The target is small ribosomal subunit protein bS20 from Thermodesulfobacteriota.

Target sequence: MAKRIKSGIKQHRQSLKRRDRNTVVKSDLKSQVKKINTVINSGDLNAAGAVLIETEAKLKKAASKGVISKKTASRKTGRLAKRVHQLSKSASAPAS

Starting nanobody, numbered sequentially along its chain: EVQLVESGGGLVQAGGSLRLSCVASGITLRNDWNAWYRQPPGNERDWVATIRDDWIDYADSVKGRFTVSRDNAKNTLYLQMNSLEPEDTATYYCWDLRNSIWGQGTLVTVSS

This is the structural model for those sequences.
Amino acid sequence: MAKRIKSGIKQHRQSLKRRDRNTVVKSDLKSQVKKINTVINSGDLNAAGAVLIETEAKLKKAASKGVISKKTASRKTGRLAKRVHQLSKSASAPAS
Amino acid sequence: EVQLVESGGGLVQAGGSLRLSCVASGITLRNDWNAWYRQPPGNERDWVATIRDDWIDYADSVKGRFTVSRDNAKNTLYLQMNSLEPEDTATYYCWDLRNSIWGQGTLVTVSS
């Protein structure tokens, strides 16, 4: 039984490579967004601040790669920054 | 290596002005969130002002009297304090979000 023809194997391998690259970027973004949301919801300002800067950088990088639109990256960044800022204002004593 | 150093505190009469400076070493303040906090004697540390590029916000108690700014070329955060009141007496700290560090503080005493 001919298991694979040359063109079929190449198409499958190329499809896996493309899927893996986009999946890695999207999975990393999803993990990062979960991380910042969890930290914001916990009220840990120091952690929220550090993760916010990291999140902004990843959103901008993903937009430059075309995985998400620049408008989406800007909107998500703005909403997260406002939430972290509001947390900093409502926290009575952010400790180091 | 990495530190924030506040200066410019001192004794001033009510109605007077002071400008505080916070010089960063080992980190870059550009594209970061920075804030001023103050700790009145015997009290907890309170938020005063926050700056990030085009985002500036102030606590209601200082709005219109204090101005935060940043000079990226000098890697320095400033707090201009005008119309000082005795209630502004506190140790003032600068804070850097990215590295989650505080300066050692500079004492401001406003006499009546």
């Amino acid at each position: 039984m001919a298991k694979r023809i040359k063109s079929g194997i190449k198409q499958h391998r190329q499809s896996l490579k493309r899927r893996d690259r986009n999946t890695v970027v999207k999975s990393d973004l999803k993990s990062q967004v979960k991380k910042i949301n969890t930290v914001i919801n916990s009220g840990d300002l120091n952690a929220a601040g550090a993760v916010l800067i990291e999140t902004e950088a990843k959103l901008k990088k993903a937009a430059s790669k075309g995985v998400i639109s620049k408008k989406t990256a800007s909107r998500k960044t703005g909403r997260l920054a406002k939430r972290v800022h509001q947390l900093s204002k409502s926290a009575s004593a952010p400790a180091s | 290596e990495v530190q924030l150093v506040e200066s410019g505190g001192g004794l001033v009469q009510a109605g007077g002005s002071l400008r505080l400076s916070c010089v960063a070493s080992g980190i870059t303040l550009r594209n970061d969130w920075n804030a001023w906090y103050r700790q009145p004697p015997g009290n907890e540390r309170d938020w005063v002002a926050t700056i990030r590029d085009d985002w500036i916000d102030y606590a209601d108690s200082v709005k219109g009297r204090f101005t935060v700014s940043r000079d990226n070329a000098k890697n320095t955060l400033y707090l201009q304090m005008n119309s000082l009141e005795p209630e502004d007496t506190a140790t003032y700290y600068c804070w850097d979000l990215r590295n989650s560090i505080w300066g050692q503080g500079t004492l401001v005493t406003v006499s009546s």

All structures and effects on binding described here are computed predictions, not measurements.

Round 1: what does D57S/R98H do? It removes charges from the binder's CDR2 and CDR3 loops. The starting design cannot be placed reliably on the target, so its contacts are unknown.

Prediction: Affinity is expected to be lower, and the placement stays uncertain. The starting design remains the reference, the best design so far, on which each round builds.

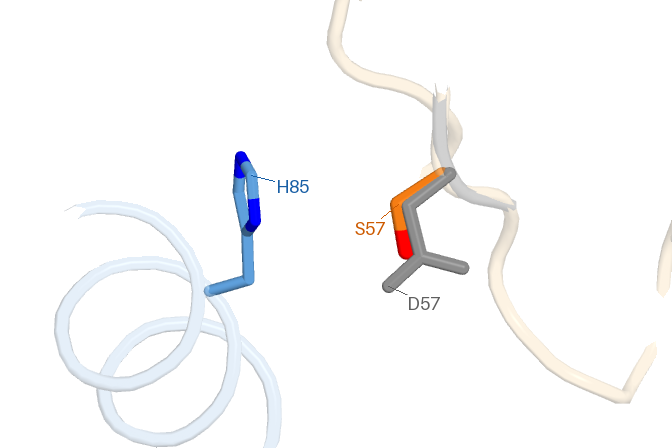
D57S near target His85, with the old binder overlaid on the new pose, the old side chain gray, the new one orange and the target blue. In every panel, a dashed line is a polar contact in that particular model; some don't hold up in repeat predictions, and the text doesn't count them.

Round 2: what about T50N/D57G, which puts an amide and a flexible glycine in CDR2?

Prediction: The predicted effect is negative, with no dependable structure to explain it.

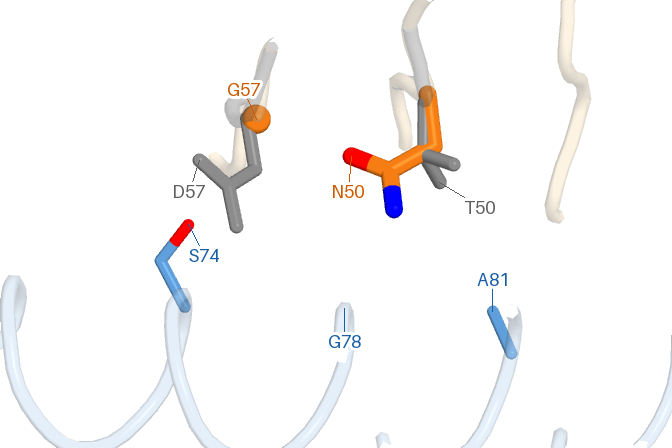
T50N/D57G overlaid near target Ser74, Gly78 and Ala81.

Round 3: how does D57S/S100Q fare, pairing loss of the same acid with a longer polar residue in CDR3?

Prediction: This is expected to be a weaker binder, again without a settled pose.

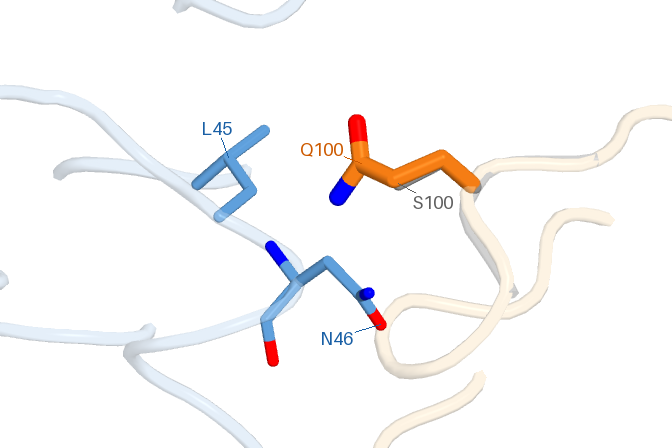
S100Q overlaid near target Leu45 and Asn46.

Round 4: what if D32G/D57S removes an acid from both CDR1 and CDR2?

Prediction: Predicted affinity is about the same, and the reference stays. Losing binder Asp57 does not always bring a net cost, though no contacts show why.

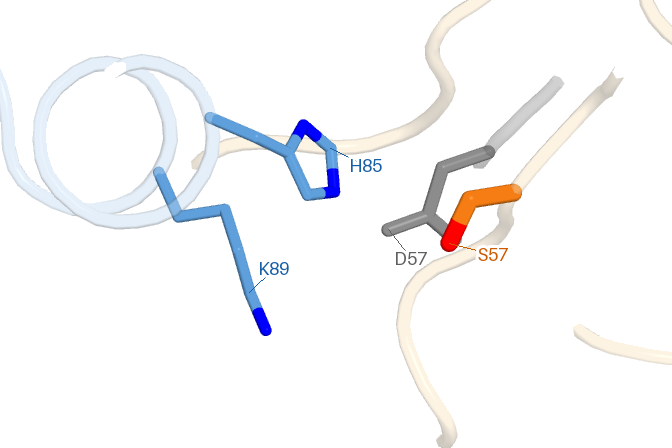
D57S near target His85 and Lys89.

Round 5: what comes of L97K/R98E, which adds a charge to CDR3 and reverses its neighbor's?

Prediction: It is a predicted loss. The pose is unresolved, and neither change can be singled out.

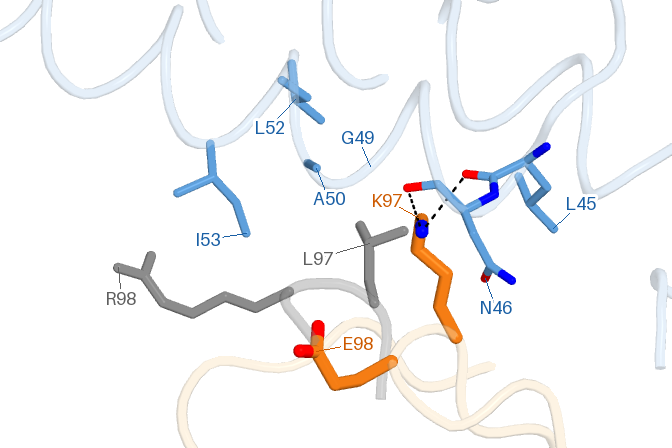
L97K/R98E near target Leu45, Gly49, Leu52 and Ile53.

Round 6: and L97D alone, trading a hydrophobic side chain for an acid?

Prediction: Predicted affinity is lower. Together with round 5, this suggests that binder position 97 prefers a nonpolar residue, although there is no trustworthy pose to confirm it.

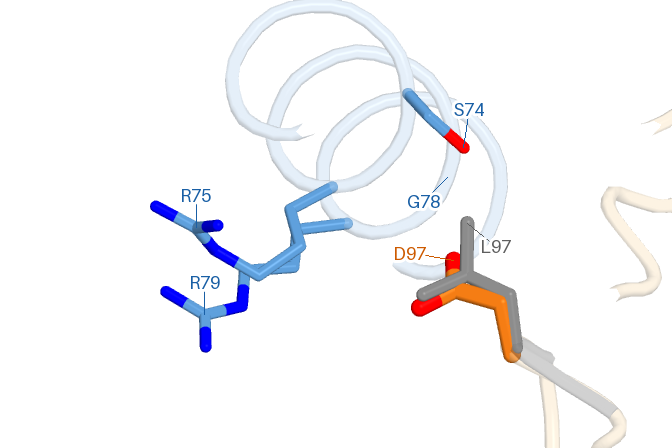
L97D overlaid near target Ser74, Arg75, Gly78 and Arg79.

Round 7: what happens when R52N/W55Q turns two large CDR2 residues into smaller amides?

Prediction: Weaker binding is expected. The placement is too uncertain to supply a reason.

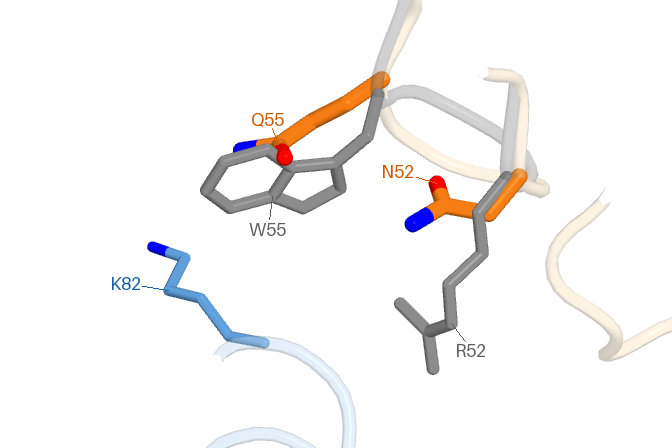
R52N/W55Q overlaid near target Lys82.

Round 8: how about T50S/S100M, trimming a methyl group from CDR2 and making CDR3 more hydrophobic?

Prediction: The predicted effect is roughly neutral and the pose remains unclear. The starting design is still the reference.

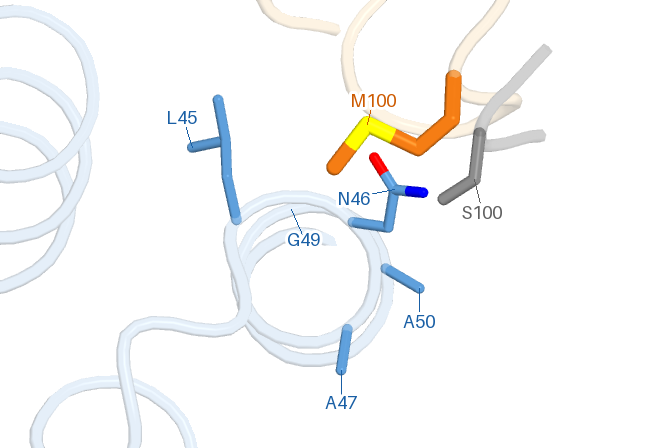
S100M near target Leu45, Asn46 and Gly49.

Round 9: what does R98Y do, exchanging a positive charge in CDR3 for an aromatic ring?

Prediction: Predicted affinity is higher, and this becomes the reference. The binder now has a defined pose, with Tyr98 against target Ile53. A broad ring probably suits this hydrophobic spot on the helix better than arginine, or the histidine and glutamate tried in earlier pairs.

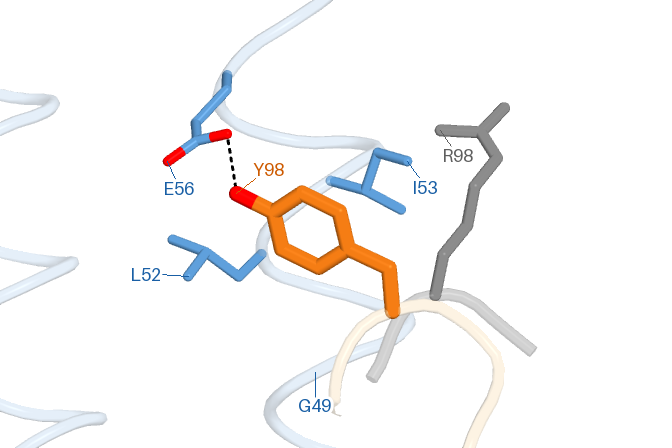
R98Y near target Gly49, Leu52, Ile53 and Glu56.

Round 10: what about W55S/Y98R? Binder Trp55 rests on target His85, and binder Tyr98 on target Ile53.

Prediction: The pair gives a predicted loss and is dropped. The pose becomes uncertain again, plausibly because two aromatic contacts disappear at once.

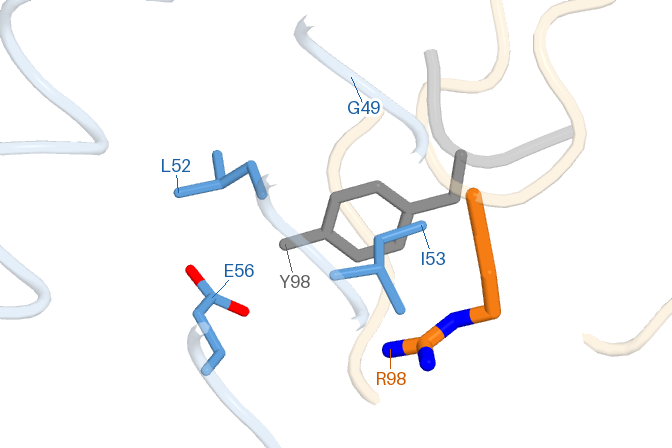
Y98R near target Leu52, Ile53 and Glu56.

Round 11: what if W33F/W55F shrinks two rings? In CDR1, Trp33 touches target Leu52, Ala81, Val84 and His85, while binder Trp55 also meets that histidine.

Prediction: A large predicted gain makes this the reference. Binder Phe33 keeps target Leu52, Ala81 and His85, and binder Phe55 spans target Ala81, Lys82 and His85. Elsewhere, the binder's Thr50 gains a hydrogen bond to target His85, its Arg52 reaches target Ala81, and its Trp95 meets target Ser88. Smaller rings may let the binder settle closer to the helix, but the credit belongs to the pair.

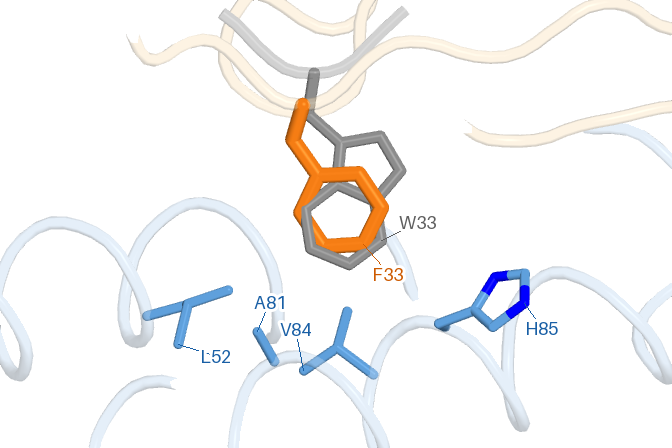
W33F near target Leu52, Ala81, Val84 and His85.

Round 12: what does D53N do? Asp53, in CDR2, has no consistent contact with the target.

Prediction: The predicted effect is negative, so Asp53 stays. Asn53 has no steady partner either, and binder Phe33 adds a contact with target Val84. The contacts do not explain the loss.

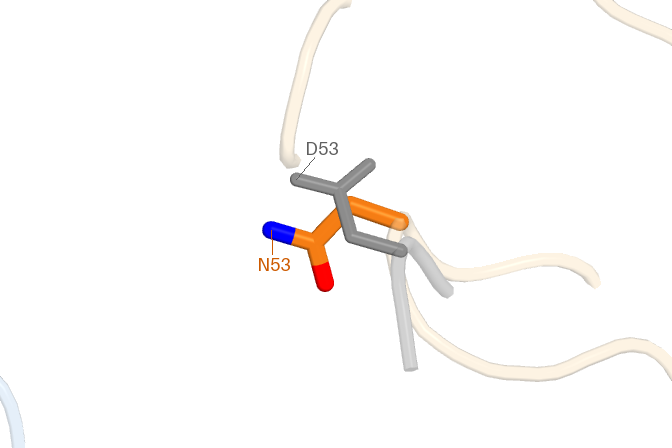
D53N, with no target residue close enough to draw.

Round 13: how does D57E/S100G fare? Binder Asp57 lies against target His85, hydrogen-bonds to it and forms a salt bridge with target Lys89. Binder Ser100 only grazes target Asn46.

Prediction: This is expected to be a weaker binder and is set aside. Glu57 and Gly100 make the same contacts as before, so the cause is unclear. The longer acid or a floppier CDR3 might be responsible.

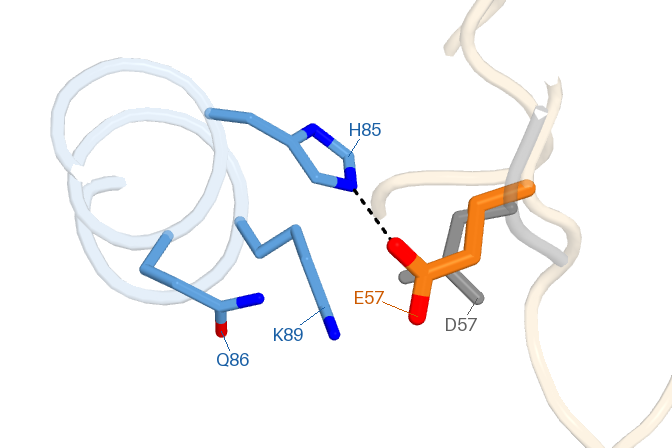
D57E near target His85, Gln86 and Lys89.

Round 14: what comes of R52T/F55M? Binder Arg52 forms a salt bridge with target Glu56 and touches Ala81, while binder Phe55 covers target Ala81, Lys82 and His85.

Prediction: Predicted affinity is far lower, and the reference holds. Met55 keeps the same partners, but Thr52 loses steady contact and binder Phe33 leaves target Leu52. A short, neutral threonine cannot replace the salt bridge, a likely cost, though losing the ring may also matter.

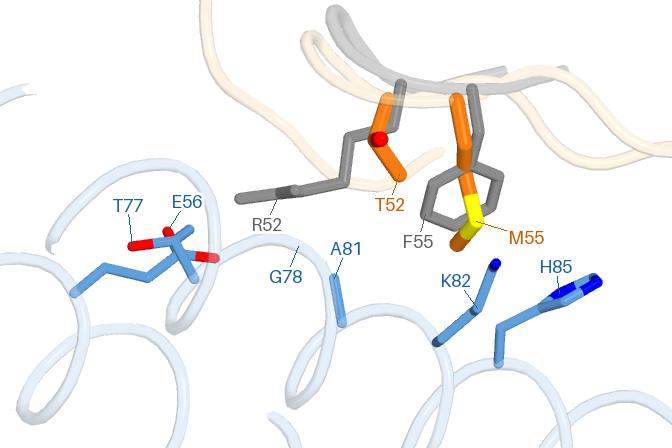
R52T/F55M near target Glu56, Ala81, Lys82 and His85.

Round 15: what about F33W/Y98I? Binder Phe33 sits against target Leu52, Ala81 and His85, and binder Tyr98 against target Leu52 and Ile53.

Prediction: Much weaker binding is expected, and neither change is kept. The binder can no longer be placed reliably. Extra bulk at 33 and a branched side chain at 98 may both fit poorly around target Leu52.

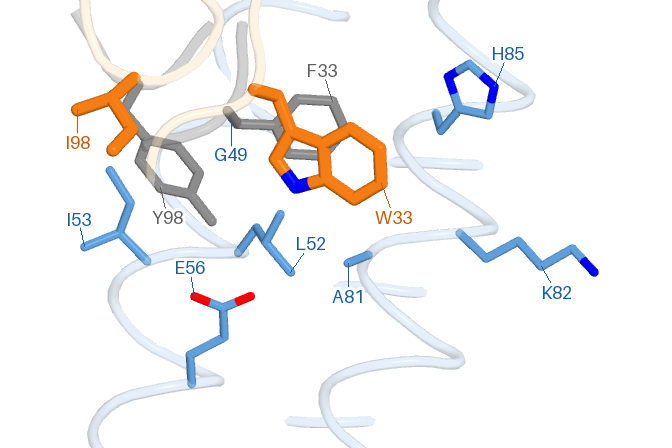
F33W/Y98I near target Leu52, Ile53, Ala81 and His85.

Round 16: what happens when L97I moves a side chain's branch point? Binder Leu97 contacts target Leu45 and Gly49.

Prediction: Predicted affinity is essentially unchanged, so Leu97 stays. Ile97 only brushes target Gly49 and Val84. Binder Phe33 gains target Val84 while binder Trp95 loses target Ser88, and these shifts may cancel out.

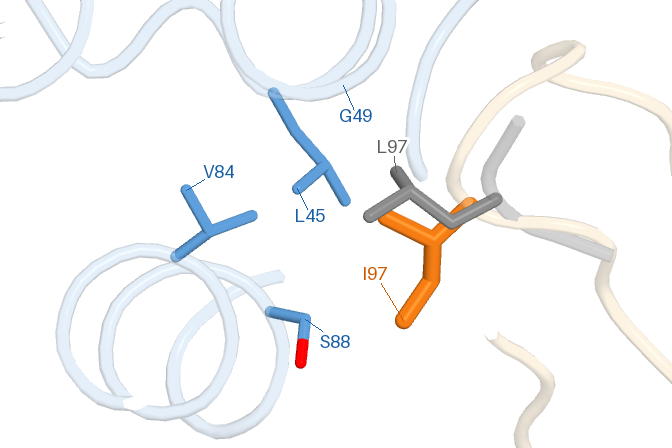
L97I near target Leu45, Gly49, Val84 and Ser88.

Round 17: what if W95M/S100Y moves aromatic bulk along CDR3? Binder Trp95 touches target Leu45, Ser88 and Pro94, and binder Ser100 just reaches target Asn46.

Prediction: This is expected to be a stronger binder and becomes the reference. Tyr100 lies against target Leu45 and Asn46, while binder Met95 only skims that leucine. The binder's Phe33 and Tyr98 gain target Val84 and Glu56, respectively, as its Leu97 and Trp102 lose target Gly49 and Pro94. Covering the helix with tyrosine may be worth more than holding the target's loop at Pro94, though neither change is tested alone.

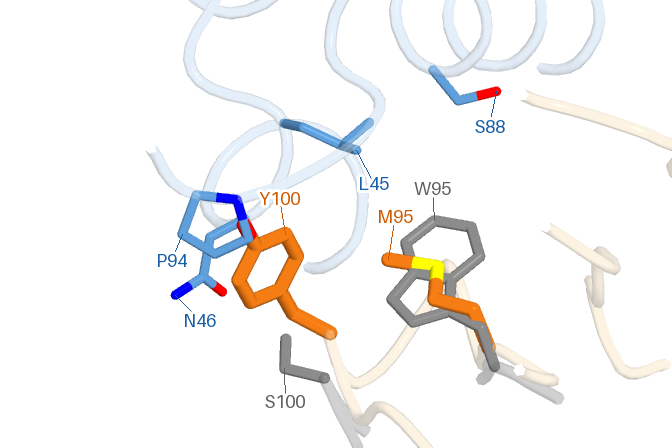
W95M/S100Y near target Leu45, Asn46, Ser88 and Pro94.

Round 18: what does F55Y/Y98Q do? Binder Phe55 covers target Ala81, Lys82 and His85. Binder Tyr98 lies across target Leu52, Ile53 and Glu56, hydrogen-bonding to the glutamate.

Prediction: It is a large predicted loss, and the reference stands. Tyr55 touches and hydrogen-bonds to target His85 but gives up Ala81 and Lys82. Binder Gln98 meets target Gly49 and Ile53, losing Leu52 and Glu56. The binder's Phe33, Arg52 and Asp57 also lose packing. Added polarity at these two positions seems to disturb a close, largely nonpolar fit.

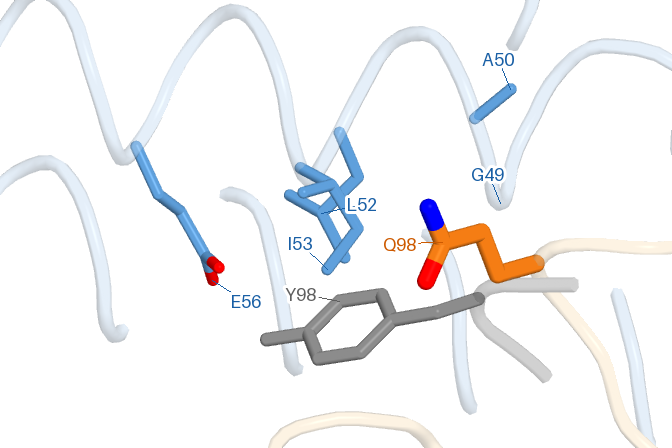
Y98Q near target Gly49, Leu52, Ile53 and Glu56.

The best design is the one from round 17, carrying W33F/W55F/W95M/R98Y/S100Y. Its predicted affinity is far higher than the starting design's, and its interface is modelled with confidence.

Final sequence: EVQLVESGGGLVQAGGSLRLSCVASGITLRNDFNAWYRQPPGNERDWVATIRDDFIDYADSVKGRFTVSRDNAKNTLYLQMNSLEPEDTATYYCMDLYNYIWGQGTLVTVSS

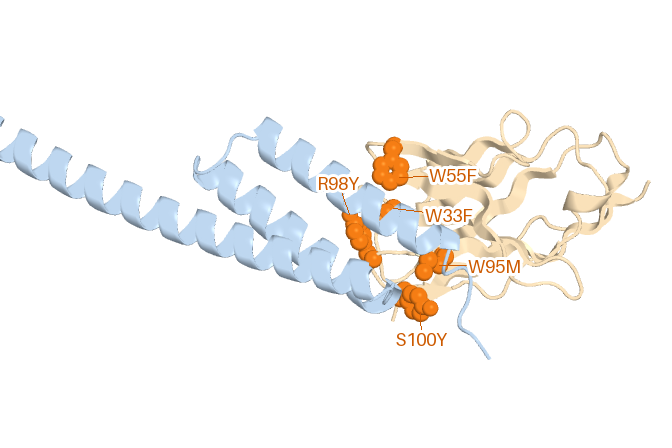
The final complex, with the target pale blue, the binder pale orange and the changed side chains as orange spheres.

The predictions favor a binder that covers two helical stretches of the target, Leu45 to Glu56 and Ala81 to Lys89, with aromatic rings of suitable size. Phenylalanines at binder positions 33 and 55 work as a pair around target Ala81 and His85. Binder Tyr98 has the clearest individual support, offering a ring to target Leu52 and Ile53 and a hydrogen bond to Glu56. Near target Leu45, the preference is for a nonpolar residue at binder position 97 and for Tyr100 together with Met95.

Polar contacts surround this core. The binder's Arg52 and Asp57 form salt bridges with target Glu56 and Lys89, respectively, and its Thr50 and Asp57 hydrogen-bond to target His85. In the framework, which is never varied, Trp47 rests on target His85 and Lys89, and binder Tyr37 hydrogen-bonds to the backbone of target Ser88.

The predictions disfavor a charge at binder position 97 and asparagine at 53. On the less direct evidence of paired changes, they also argue against shortening Arg52, lengthening Asp57, replacing Tyr98, keeping tryptophans at 33 and 55, or making position 55 more polar.